Side-chain replacements in a minibinder against MlaB

The site on MlaB, an intermembrane phospholipid transport system binding protein from Pseudomonadota, posed a problem of mixed chemistry. Leucines and aromatic rings lay beside acidic and amide side chains, so a binder had to cover nonpolar surface without stranding polar groups away from water or a partner.

Target sequence: MSESLSWMQTGDTLALSGELDQDVLLPLWEMREEAVKGITCIDLSRVSRVDTGGLALLLHLIDLAKKQGNNVTLQGVNDKVYTLAKLYNLPADVLPR

Starting minibinder, 88 residues: MSERERILQKLIEKVAAKLSPKQRKKFLRLARLQAELALALIDLAEKIVEKYVPPEQRELPEIFMEDSYIMALHQIRKIYERIVKESQ

Backbone model:
């Protein structure tokens, strides 16, 4: 059963929870500017699954924070995120550590 | 305007025409937001591919972009179905 995506900003960290998949992305997309405001880290330790849409949104959030003047690192990334990017032949540099 | 954007807009307008004025307003807001998401993701992917991926290695990134577009079509249908269900 798919779990909904939730997020919480704690200090300068955006913590995501649940599934990063196409079915549940729209609420975070709508709030994206606020969600990434002032962050320097996205924590994925509580994300159980990522699909193509989730990867794409993650890349967009990283880019959006950069446009707001903040370089973002990723925490709690499991191998599935990097494996998925590699399966699509996307360069590793798009997922900063 | 890209071909994908034109098709998404045409689908949204065609589906919206089937709805009452109140349902149509809610559908248009959500469906346009879904299309915005998909097109923004595809645009970013295109820029990444142009910059970093040699032309002979672009088959998989292009599938990534096409999959994102197809999922947007499915999500727009799901938005419609939810709005119709809420009217019952």
């Amino acid at each position: 059963m798919s779990e909904s995506l939730s997020w919480m900003q704690t200090g300068d960290t955006l913590a995501l929870s649940g599934e990063l998949d196409q079915d549940v992305l729209l609420p975070l997309w709508e709030m994206r500017e606020e969600a990434v405001k002032g962050i320097t880290c996205i924590d994925l330790s509580r994300v159980s699954r990522v699909d193509t849409g989730g990867l794409a949104l993650l890349l967009h959030l990283i880019d959006l924070a950069k446009k707001q003047g903040n370089n973002v690192t990723l925490q709690g990334v499991n191998d599935k995120v990097y494996t998925l990017a590699k399966l699509y032949n996307l360069p590793a540099d798009v997922l900063p550590r | 305007m890209s071909e994908r954007e034109r098709i998404l807009q045409k689908l949204i307008e065609k589906v919206a025409a089937k709805l009452s004025p109140k349902q149509r307003k809610k559908f248009l807001r959500l469906a346009r937001l879904q299309a915005e998401l998909a097109l923004a993701l595809i645009d970013l992917a295109e820029k990444i591919v142009e910059k970093y991926v040699p032309p002979e290695q672009r088959e998989l990134p292009e599938i990534f972009m096409e999959d994102s577009y197809i999922m947007a079509l499915h999500q727009i249908r799901k938005i419609y179905e939810r709005i119709v269900k809420e009217s019952q």

All structures were computed, so every effect on binding is a prediction rather than a measurement. Each candidate carried one replacement in the binder and was compared with the reference, the best design up to that point.

(1) F64Y ranked worse than the starting design. In binder helix 3, Phe64 had rested against target Thr52, Ala56 and Tyr88, whereas the tyrosine variant could not be placed reliably. The added hydroxyl may have been hard to accommodate on this largely nonpolar patch.

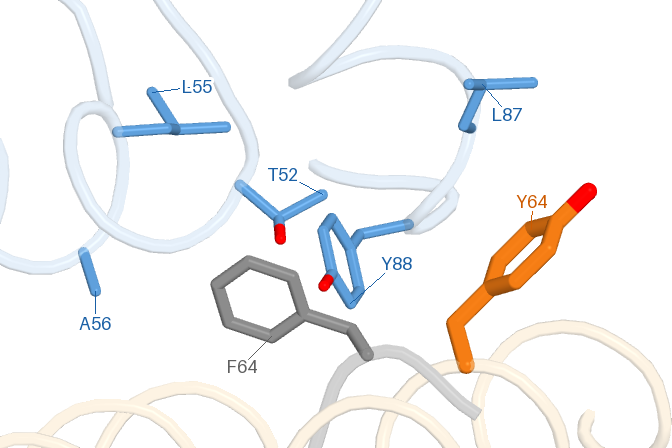
F64Y, with the old side chain in gray, the new one in orange, and target residues including Thr52, Ala56 and Tyr88 in blue. In every panel, a dashed line is a polar contact in that particular model; a bond that most other predictions lack is treated as absent in the text.

(2) With F64E, predicted affinity was far lower. Again no dependable binding arrangement emerged. Glutamate presumably gave up the ring's packing and brought a charge to a surface poorly suited to it.

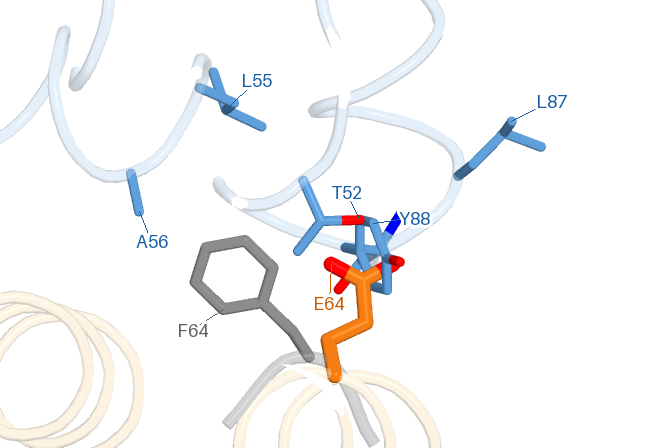
F64E laid onto the reference pose, near target Thr52, Ala56 and Tyr88.

(3) Q57H, in a binder loop, ranked worse. The backbone hydrogen bond to target Asn89 persisted, and binder Leu37 gained contact with target Leu26. However, binder Leu41, Leu44 and Ile48 lost target His60, Asp63 and Pro91, respectively, suggesting that the loop influenced how helix 2 was seated.

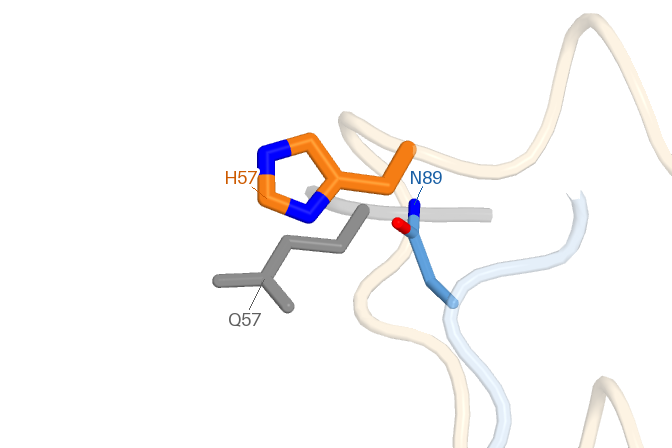
Q57H beside target Asn89.

(4) E36W lowered predicted affinity. Glu36, in binder helix 2, had both packed against target Trp29 and hydrogen-bonded to it, while the new tryptophan only grazed target Trp29 and Arg32. Extra bulk apparently did not make up for the lost fit.

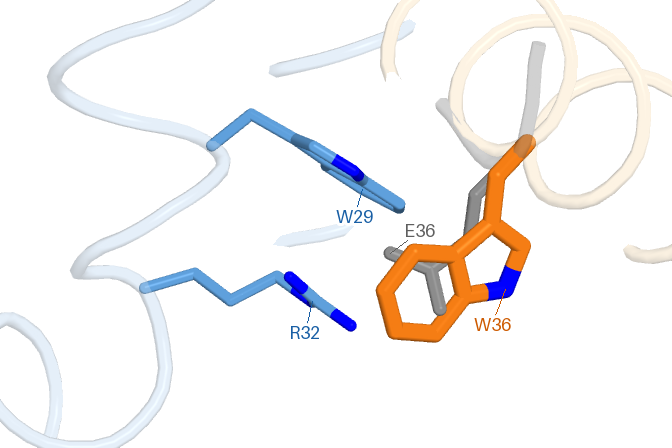
E36W with target Trp29 and Arg32.

(5) L41N left the ranking about unchanged and was not retained. Leu41, in binder helix 2, had contacted target Ala56, Leu57 and His60, of which asparagine kept only Ala56. The additional leucine packing seemed to bring little net benefit.

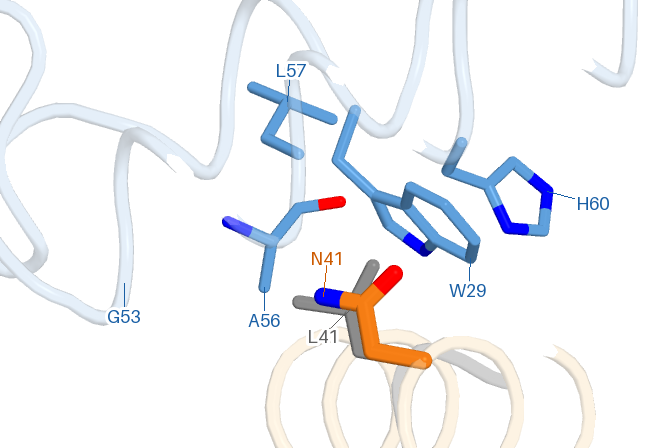
L41N among target Ala56, Leu57 and His60.

(6) The Q75R candidate ranked far worse. Gln75, in binder helix 3, had lain against target Gln22 and hydrogen-bonded to target Asp23. Arginine might be expected to pair with that aspartate, but the modelled complex was too uncertain to show its contacts or explain the decline.

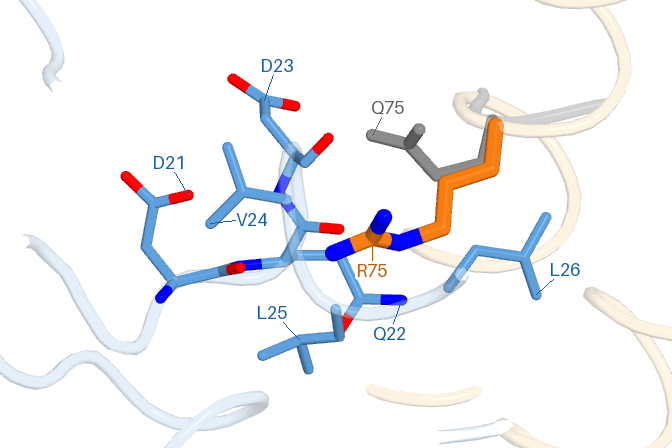
Q75R superimposed on the reference pose, near target Gln22 and Asp23.

(7) Predicted affinity was much lower for Q34F. Gln34, in binder helix 2, had only brushed target Leu26, and the phenylalanine variant had no trustworthy placement. So slight an original contact did not account for the loss.

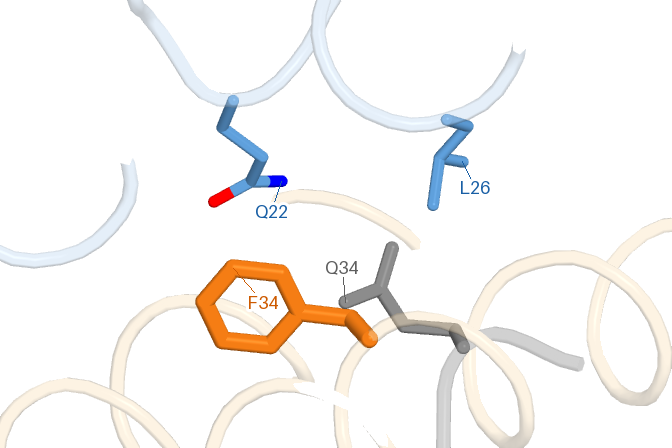
Q34F with target Gln22 and Leu26.

(8) L37M ranked far better and became the reference. In binder helix 2, methionine kept the leucine's contacts with target Leu25 and Trp29 and added Leu26; elsewhere, binder Val53 met target Pro91. The longer, unbranched side chain probably conformed more closely to this hydrophobic cluster.

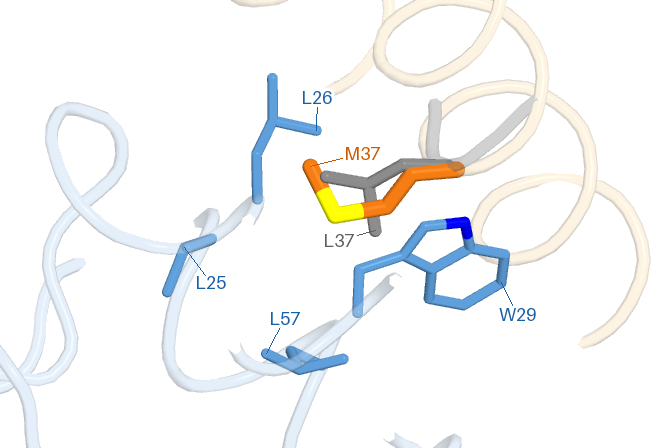
L37M among target Leu25, Leu26, Trp29 and Leu57.

(9) Q34Y ranked about level with the new reference and was set aside. Binder Gln34 now packed against target Leu26, and tyrosine preserved this while hydrogen-bonding to the backbone of target Gln22. Its hydroxyl might explain why it was tolerated when phenylalanine was not, although the reference had also changed.

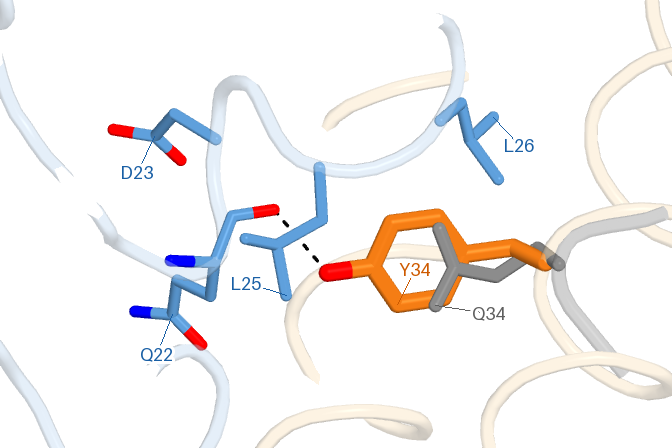
Q34Y near target Gln22 and Leu26.

(10) L60G made little difference to predicted affinity and was not kept. Leu60, in binder helix 3, had covered target Tyr88 and Asn89, which glycine scarcely reached. New contacts of binder Pro61 with target Leu90 and binder Ile63 with target Tyr88 may have compensated.

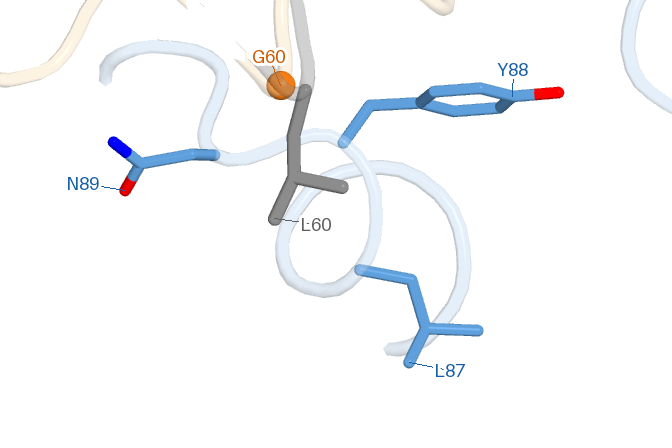
L60G with target Leu87, Tyr88 and Asn89.

(11) A40V ranked about the same, and the reference stood. From binder helix 2, both alanine and valine touched target Trp29, so the larger side chain fitted but found no new partner.

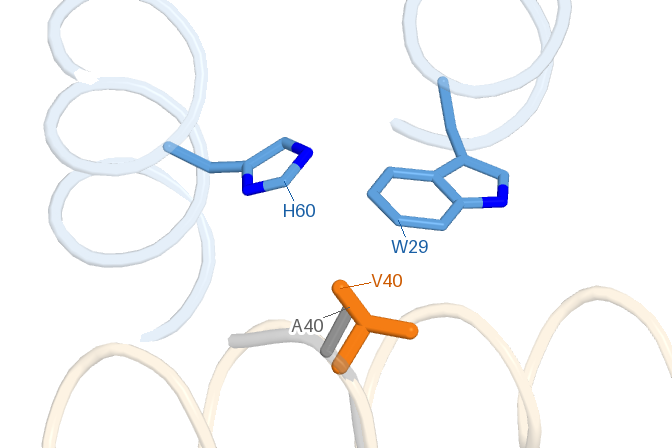
A40V near target Trp29 and His60.

(12) Predicted affinity was higher with I63K, which was carried forward. At this position in binder helix 3, isoleucine and lysine alike made only marginal contact with target Tyr88, leaving the gain unexplained by contacts. Lysine may simply have suited a position exposed to water.

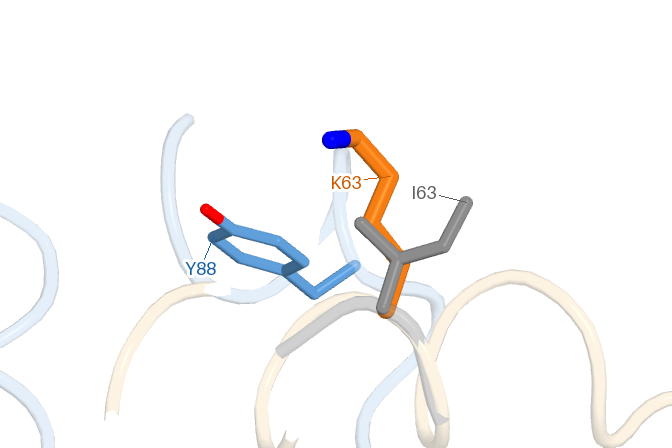
I63K beside target Tyr88.

(13) L44M ranked worse. Leu44, in binder helix 2, had spanned target Leu59, His60 and Asp63, and methionine lost the last of these. Binder Glu36 and Phe64 also ceased to pack against target Trp29 and Leu59, respectively, suggesting that the branched leucine supported the surrounding fit.

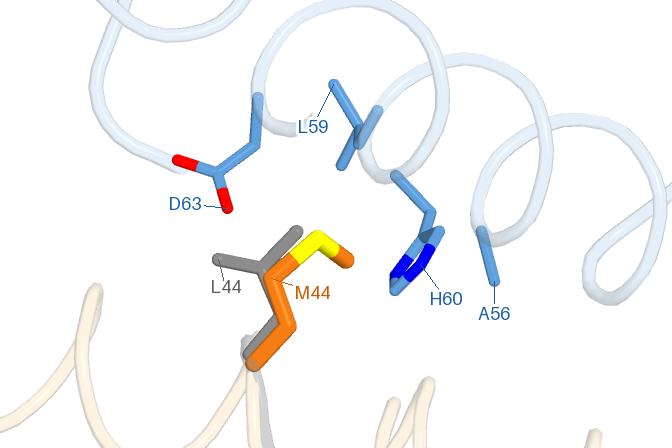
L44M with target Leu59, His60 and Asp63.

(14) L41N, now made alongside L37M and I63K, ranked better and joined the reference. Asparagine retained target Ala56 and exchanged packing against Leu57 and His60 for a hydrogen bond to His60, while binder Gln75 lost its hydrogen bond to target Asp23. The His60 bond, absent in candidate 5, plausibly explained the different outcome.

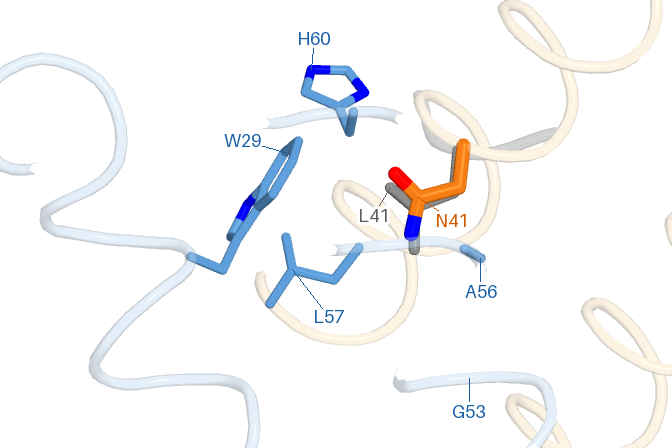
L41N near target Trp29, Ala56, Leu57 and His60.

(15) E36D left predicted affinity essentially unaltered and was not adopted. The shorter aspartate lost the hydrogen bond to target Trp29 and hardly reached its ring. That bond therefore seemed dispensable here, and the earlier tryptophan penalty may instead have reflected bulk or loss of charge.

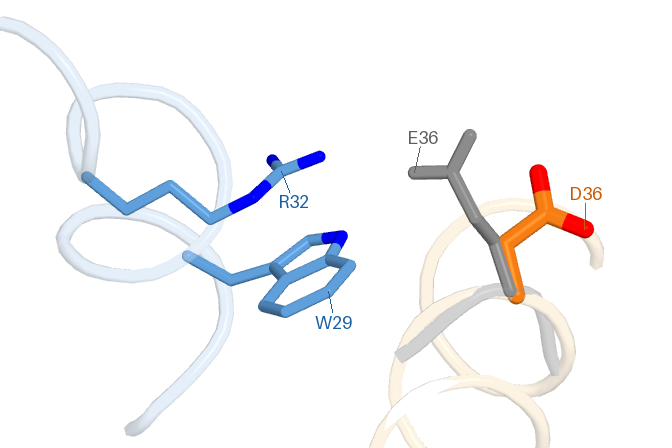
E36D with target Trp29 and Arg32.

(16) The L60A candidate ranked far worse. Alanine kept target Tyr88, but both it and binder Pro61 lost target Asn89, even as binder Gln75 regained its hydrogen bond to target Asp23. Poorer coverage of the target loop may have mattered. Size alone was an insufficient explanation, since glycine had been tolerated in an earlier reference, where neighboring residues gained contacts.

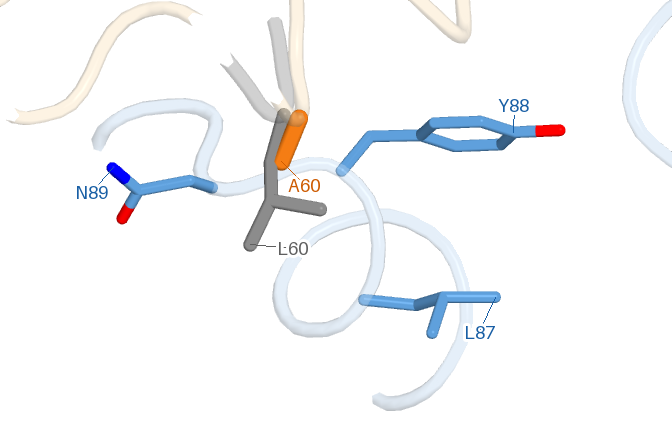
L60A with target Leu87, Tyr88 and Asn89.

(17) M71A produced no clear change in rank and was not retained. Met71, in binder helix 3, had reached target Gln22, Asp51 and Thr52, whereas alanine met only Gln22. Packing against the other two polar residues apparently contributed little.

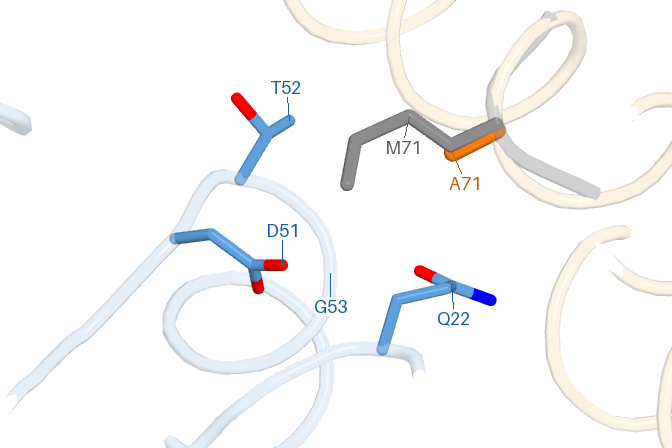
M71A near target Gln22, Asp51 and Thr52.

(18) For R29Y, predicted affinity was similar, and the reference was kept. Arg29, in binder helix 2, had formed a salt bridge with target Glu30. Tyrosine hydrogen-bonded to the same carboxylate, seemingly an even exchange.

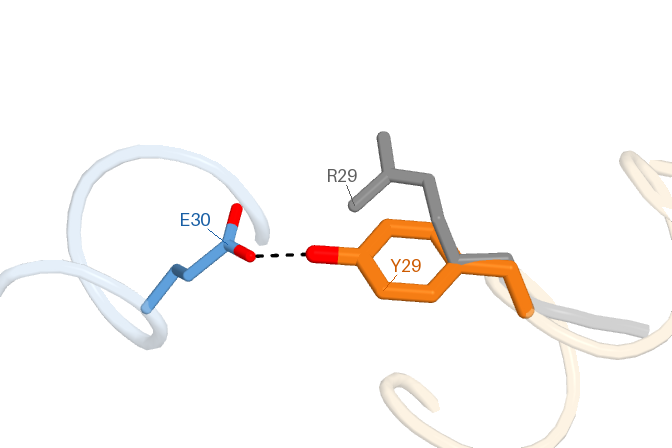
R29Y beside target Glu30.

(19) I48L ranked roughly equal to the reference and was not carried forward. Ile48, in binder helix 2, had contacted target Pro91 and Val94, and leucine kept only Val94. A new contact between binder Tyr52 and target Asp93 may have offset the loss.

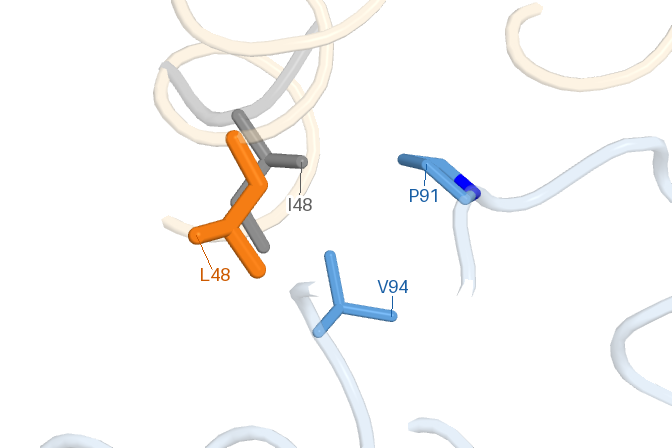
I48L with target Pro91 and Val94.

The best design overall was candidate 14, which combined L37M, L41N and I63K. It ranked far better than the start, and its interface was predicted with confidence.

Final sequence: MSERERILQKLIEKVAAKLSPKQRKKFLRLARLQAEMALANIDLAEKIVEKYVPPEQRELPEKFMEDSYIMALHQIRKIYERIVKESQ

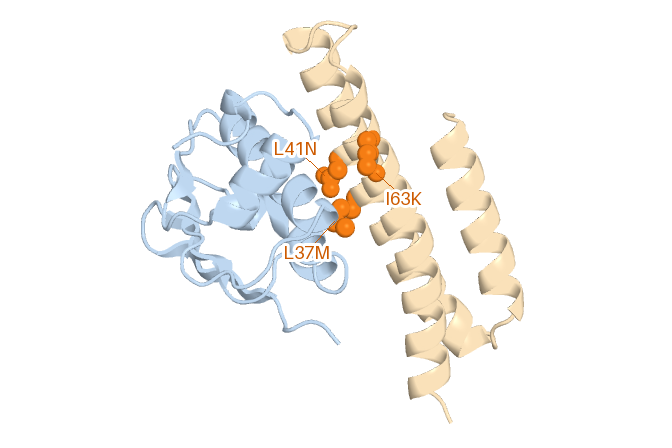
The final complex, with MlaB in pale blue, the binder in pale orange, and the side chains introduced by L37M, L41N and I63K as orange spheres.

Overall, the predictions favored hydrophobic side chains of particular shapes, with polar partners alongside. In binder helix 2, these were flexible Met37 against target Leu25, Leu26 and Trp29, branched Leu44 against target Leu59 and His60, and Asn41 where it could hydrogen-bond to target His60. In helix 3, they favored Phe64 on the patch around target Ala56 and Tyr88, Leu60 over target Tyr88 and Asn89, Gln75 beside target Gln22, and lysine over isoleucine at peripheral position 63. Binder positions 29, 40, 48 and 71 each tolerated the one alternative tried.

The predictions disfavored a hydroxyl or negative charge at binder position 64, arginine at 75, phenylalanine at 34, alanine at 60, tryptophan at 36, methionine at 44 and histidine at 57. Each preference applied to the design in which it was tested, since the same replacement could be neutral in one reference and raise predicted affinity in another.